Researcher: The target is an MmcQ/YjbR family DNA-binding protein.

Target sequence: MATWEDVRRIALALPETGEKLSWGTPQWHVKGKGFVWDRPLRQSDGLDERGPILGVRVADEGVKQALIADDPAVFFTIPHFDGYPAVLLRLDRIGVPELDEVITEAWLLKAPKKLAREFLAQQ

Starting minibinder: SEELARLKNRILTLMYLIAVESAEISAEFRRAGPGNFPEAREQFRRIQNAYRETYRRYGRGRNTMTAAELREIIREFEGFLAALRRMQQ

Modelled complex:
Amino acid sequence: MATWEDVRRIALALPETGEKLSWGTPQWHVKGKGFVWDRPLRQSDGLDERGPILGVRVADEGVKQALIADDPAVFFTIPHFDGYPAVLLRLDRIGVPELDEVITEAWLLKAPKKLAREFLAQQ
Amino acid sequence: SEELARLKNRILTLMYLIAVESAEISAEFRRAGPGNFPEAREQFRRIQNAYRETYRRYGRGRNTMTAAELREIIREFEGFLAALRRMQQ
Repeated sequence: MATWEDVRRIALALPETGEKLSWGTPQWHVKGKGFVWDRPLRQSDGLDERGPILGVRVADEGVKQALIADDPAVFFTIPHFDGYPAVLLRLDRIGVPELDEVITEAWLLKAPKKLAREFLAQQ
Repeated sequence: SEELARLKNRILTLMYLIAVESAEISAEFRRAGPGNFPEAREQFRRIQNAYRETYRRYGRGRNTMTAAELREIIREFEGFLAALRRMQQ
């Protein structure tokens, strides 16, 4: 399944995208806007799970719930993200092609519109 | 596989455009305030729900769909985009 190397490779291949540490864990950003990040769970999150967890920006709460309903083994959320347009995914349970699409969708949502449209035109 | 890649790139483009149009319609509803345009709000909700069902089907099948199945996803997304655009007219 997918690894942190896959996340880094996919994210850094996207235009104007960089990596930085945020509170000790990696975050990937486009023009200063974070779109995916390493999000280890804490005791206060209400789940006792230690696997690799990626936070991912999504279009809205409805898309978040659609992903969770479709594949709850991969996608989930916690109370901290209630009402926020982001979903968590279990990196070791997602395939690389799907991870690529999910990361690319997140990048498109956070990239400036001109950059996003130029990227889509070049595909 | 070049055909499959082209179809998936078209789907990616449609998902982006649908997200942009949906955000614009949502912003219009926020500016109008609650209680205004109840029929349009209901139409928007129906389109969003239908889109999310197709989005899920694509997500489950992105690695296994045939070209014909991907073209059907495209047709459905094109319909949702067109419907969203008509709401703004």

Modeller: All binding effects here are estimated from computed structures, and none has been tested experimentally.

Researcher: What does T13->I do in the binder's first helix, where threonine only grazes target L120?

Modeller: It is expected to hurt, so the starting design remains the template, the best so far, on which each candidate is built. Isoleucine rests more fully against L120, which leaves the setback unexplained.

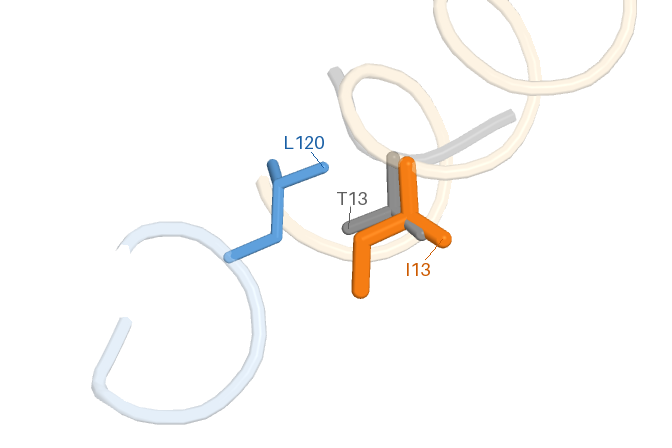
T13->I beside target L120, with the old side chain gray, the new one orange and target residues blue. Each close-up shows one of several predicted models, with close polar atoms joined by dashes; the text follows the consensus of the predictions, so the two can differ.

Researcher: Binder R62, in the second helix, lies against target E101 and forms a salt bridge with it. What about R62->K?

Modeller: The ranking hardly moves, and the template stays. Lysine keeps the bridge without the packing, while binder R52 loses its bridge to target D60. A positive charge may be enough at position 62.

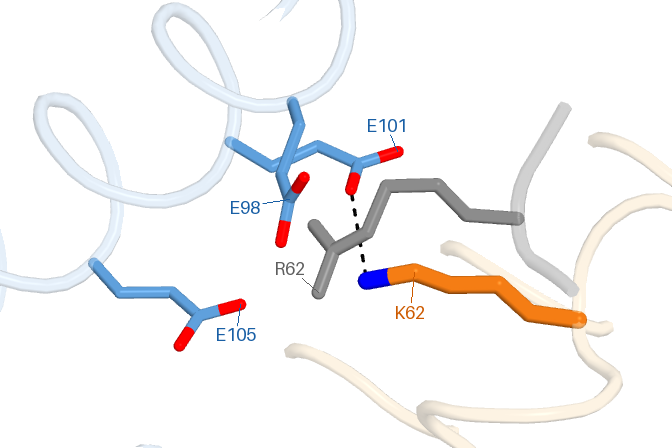
R62->K with target E98, E101 and E105.

Researcher: Besides pairing with target D60, that second-helix R52 touches target G62. How does R52->D fare?

Modeller: It comes out behind in the prediction. Aspartate still meets G62 but puts a negative charge beside D60, probably turning attraction into repulsion. A new bridge from binder R62 to target E105 apparently cannot compensate.

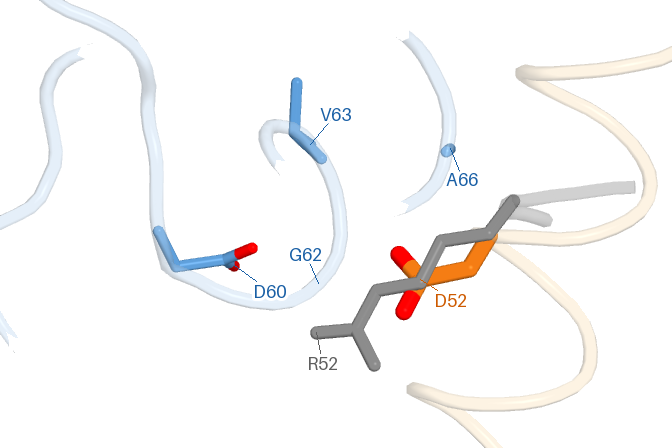
R52->D with target D60, G62, V63 and A66.

Researcher: In the first helix, binder Y16 nestles against target L108, A116, R117 and L120. What happens with Y16->F?

Modeller: That candidate ranks lower. Phenylalanine keeps the same partners, and binder V20 gains contact with target K113. The missing hydroxyl may matter, but the contacts do not show why.

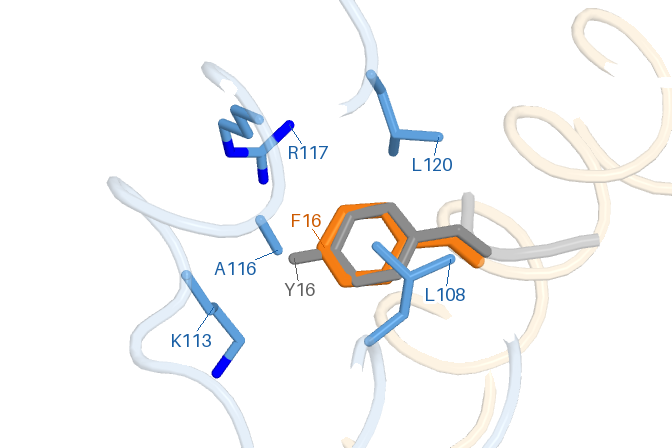
Y16->F with target L108, K113, A116, R117 and L120.

Researcher: A turn earlier, binder L12 sits against target L108 and L120. And L12->H?

Modeller: It is expected to hurt badly. Histidine leaves those leucines for target E101 and E105, hydrogen bonding to the latter. That polar contact seems a poor exchange for shielding hydrophobic surface from water.

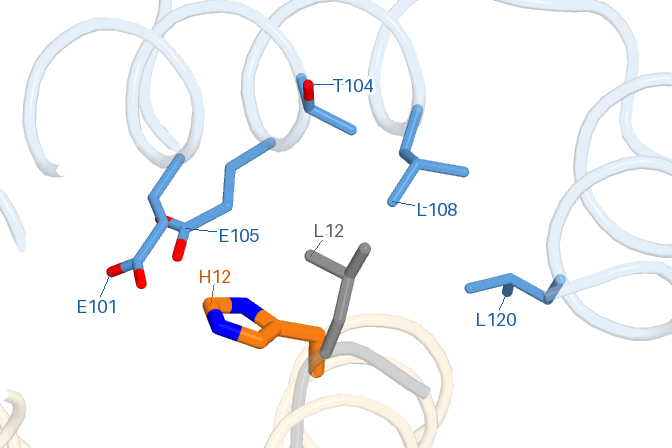
L12->H with target E101, T104, E105, L108 and L120.

Researcher: Back at binder T13, with its light touch on target L120, what does T13->R give?

Modeller: A lower rank than the template. Arginine lies against L120, as isoleucine does, so extra contact there is no guarantee of improvement. The cause remains unclear.

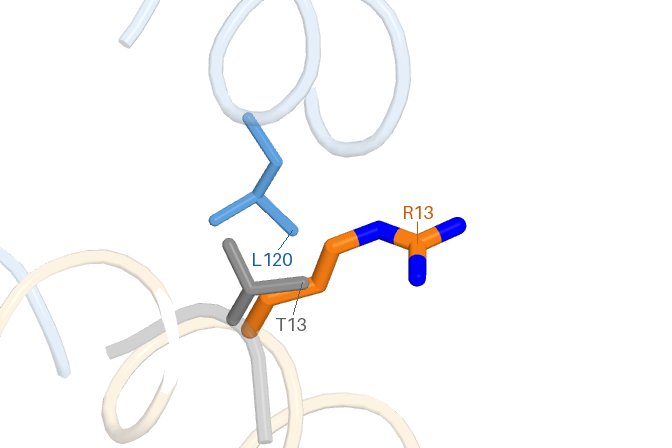
T13->R beside target L120.

Researcher: Binder R60, in the second helix, leans on target D70 and makes a salt bridge to it. What if R60->D reverses the charge?

Modeller: The prediction is about level, so the template keeps arginine. Aspartate sits near the like-charged D70, and binder R56 loses contact with target A66. Perhaps water screens these charges, leaving the original bridge worth little.

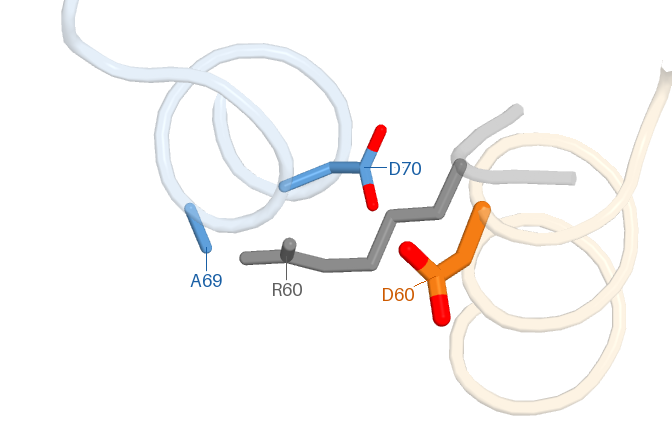
R60->D with target A69 and D70.

Researcher: How about N9->R in the first helix, where the binder's asparagine meets target Q123?

Modeller: It is expected neither to help nor to hurt appreciably, and is not kept. Arginine touches the same loop residue and finds no acidic partner, which may be why little changes.

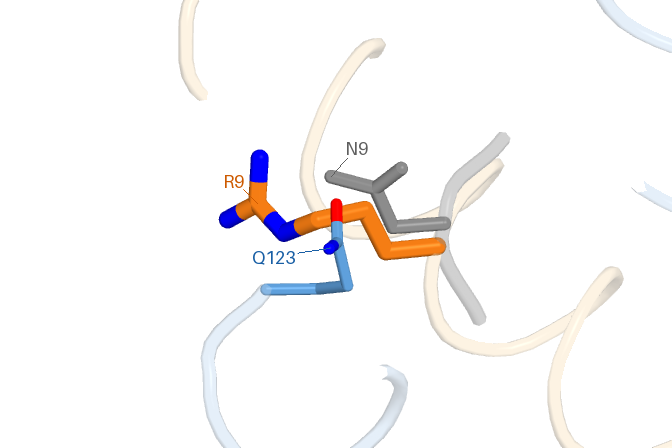
N9->R beside target Q123.

Researcher: R60->N puts a neutral residue in place of the binder's salt bridge to target D70. Where does that land?

Modeller: It ranks about even with the template, which stays. Asparagine only brushes D70, and binder R56 again leaves target A66. With positive, negative and neutral residues faring alike, this position appears tolerant.

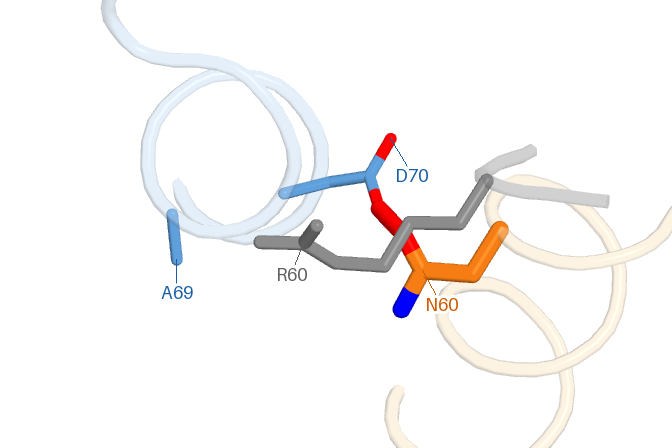
R60->N with target A69 and D70.

Researcher: What does L12->S do to the binder, given that leucine's contacts with target L108 and L120?

Modeller: This candidate comes out far behind in the prediction. Small, polar serine scarcely reaches L120. As with histidine, lost hydrophobic packing is the likely cost.

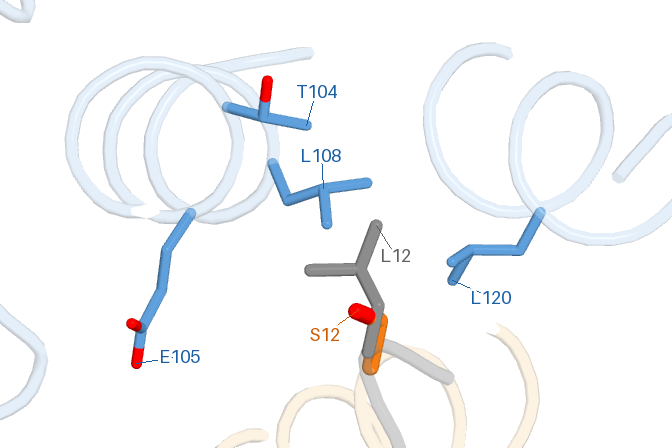
L12->S with target T104, E105, L108 and L120.

Researcher: Binder M15, also in the first helix, rests on target E105. What about M15->H?

Modeller: It ranks much lower. Histidine still rests on E105, so the contacts offer no explanation. Possibly a rigid polar ring fits less comfortably than flexible methionine.

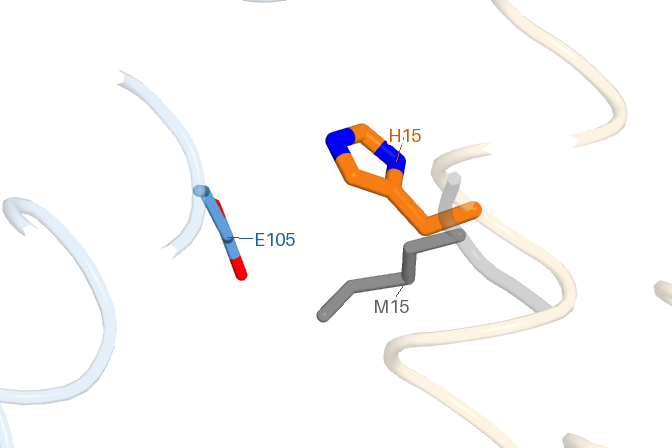
M15->H beside target E105.

Researcher: On the same helix, binder L17 has no consistent contact with the target. How does L17->E compare?

Modeller: This replacement is expected to help, and the candidate becomes the template. Glutamate forms a salt bridge with target R117, suggesting a benefit from matching the positive charge beside the hydrophobic patch.

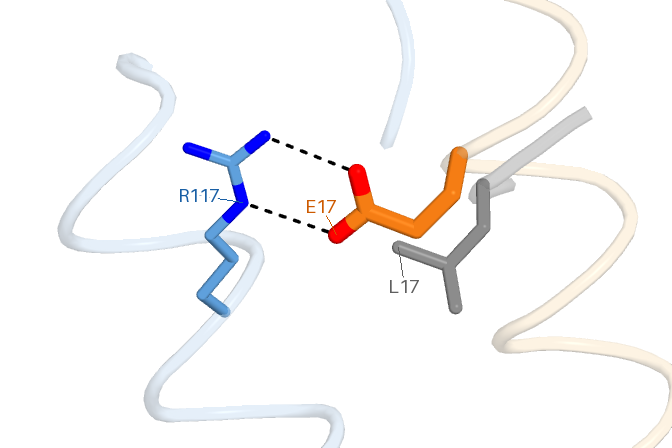
L17->E beside target R117.

Researcher: With E17 in place, binder Y16 still touches target L108, A116, R117 and L120. What does Y16->F do now?

Modeller: It ranks lower than the new template, so tyrosine stays. Phenylalanine keeps those partners and adds target K113. Binder V20 also meets K113, and binder Y55 gains a hydrogen bond to target E105, but binder E24 loses its bridge to K113. That loss appears only in this background, so the absent hydroxyl is the likelier common cause.

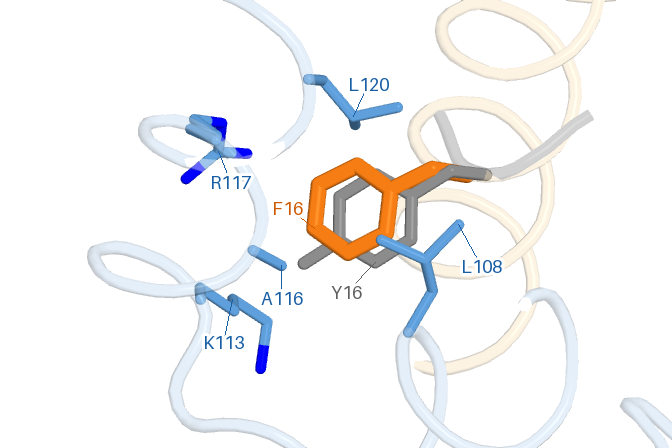
Y16->F with target L108, K113, A116, R117 and L120.

Researcher: What about R52->Y, where the binder's arginine bridges to target D60 and touches G62?

Modeller: It comes out far ahead in the prediction and joins E17 in the template. Tyrosine hydrogen bonds to target D60 and lies against D60, G62 and V63. Its ring plausibly covers this junction of loop and helix better, while its hydroxyl suits the acid that aspartate would repel.

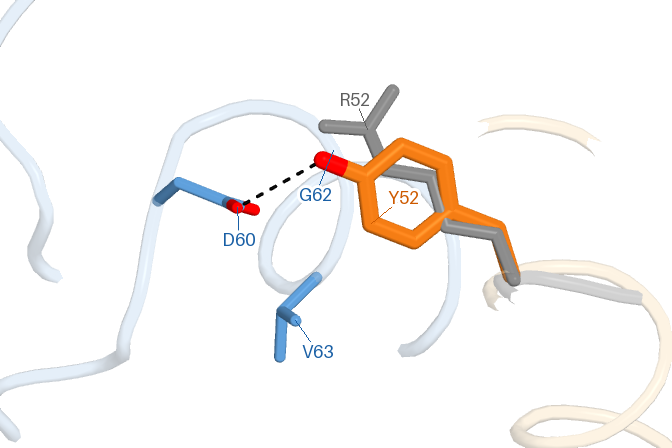
R52->Y with target D60, G62 and V63.

Researcher: Y16->K replaces the binder's ring on the patch around target L108, A116 and L120. What is the result?

Modeller: It is expected to hurt severely, and the template stands. This candidate cannot be placed reliably on the target, so its contacts are unknown. Presumably a flexible, charged chain substitutes poorly for tyrosine on a largely nonpolar surface.

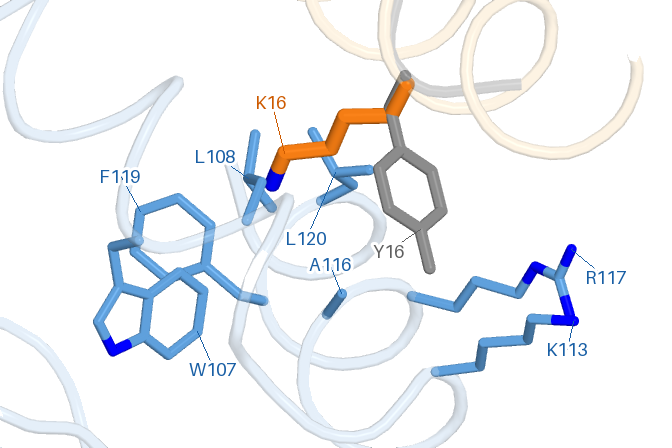
Y16->K laid onto the template's pose, with target W107, L108, K113, A116, R117, F119 and L120.

Researcher: Binder G59, in the second helix, makes no lasting target contact. And G59->R?

Modeller: That candidate ranks higher and becomes the template. Arginine lies along target L67 and forms a salt bridge with target E98, although binder Y16 loses contact with target R117. Its hydrocarbon stem and charged tip probably suit this mixed surface, and replacing glycine may also steady the helix.

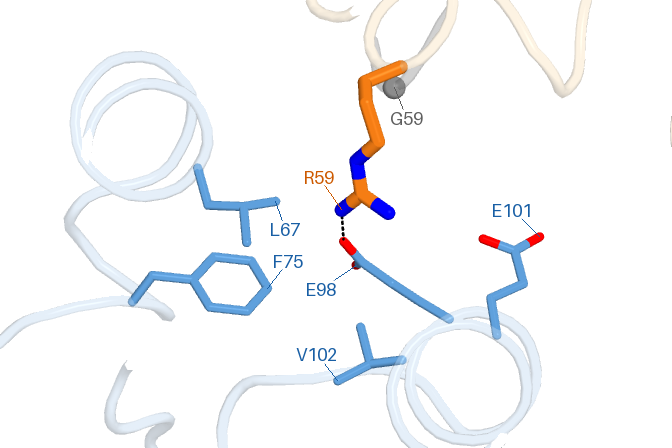
G59->R with target L67, F75, E98, E101 and V102.

Researcher: Which design is best overall?

Modeller: The one carrying L17->E, R52->Y and G59->R. It ranks far higher than the start, and its interface is predicted with confidence.

Final sequence: SEELARLKNRILTLMYEIAVESAEISAEFRRAGPGNFPEAREQFRRIQNAYYETYRRYRRGRNTMTAAELREIIREFEGFLAALRRMQQ

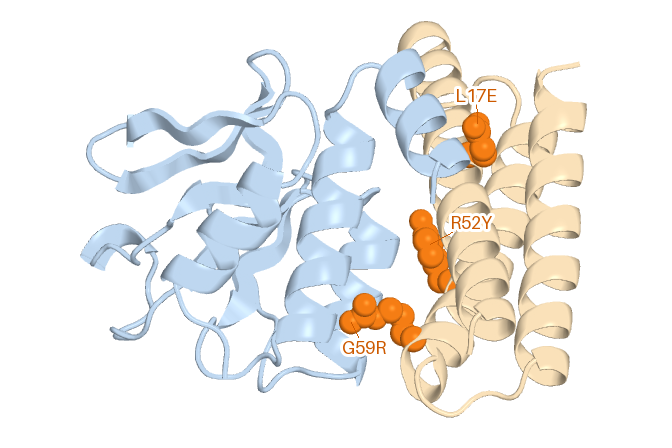
The whole final complex, with the target pale blue, the binder pale orange and the side chains from L17->E, R52->Y and G59->R as orange spheres.

Researcher: What does this target want from a binder?

Modeller: On the binder's first helix, the predictions favor hydrophobic L12 and aromatic Y16 over target L108 and L120, with tyrosine preferred to phenylalanine. Alongside them, acidic binder residues E17 and E24 meet target R117 and K113.

On the second helix, they favor tyrosine at 52, combining packing with a hydrogen bond to target D60, and arginine at 59, reaching target L67 and E98. Binder position 62 accepts arginine or lysine opposite target E101, while positions 9 and 60 tolerate the replacements tried.

The predictions most strongly disfavor histidine or serine at binder position 12, histidine at 15 and lysine at 16. They also weigh against aspartate at 52 and isoleucine or arginine at 13. Overall, they favor preserving the hydrophobic patch and adding complementary side chains around it.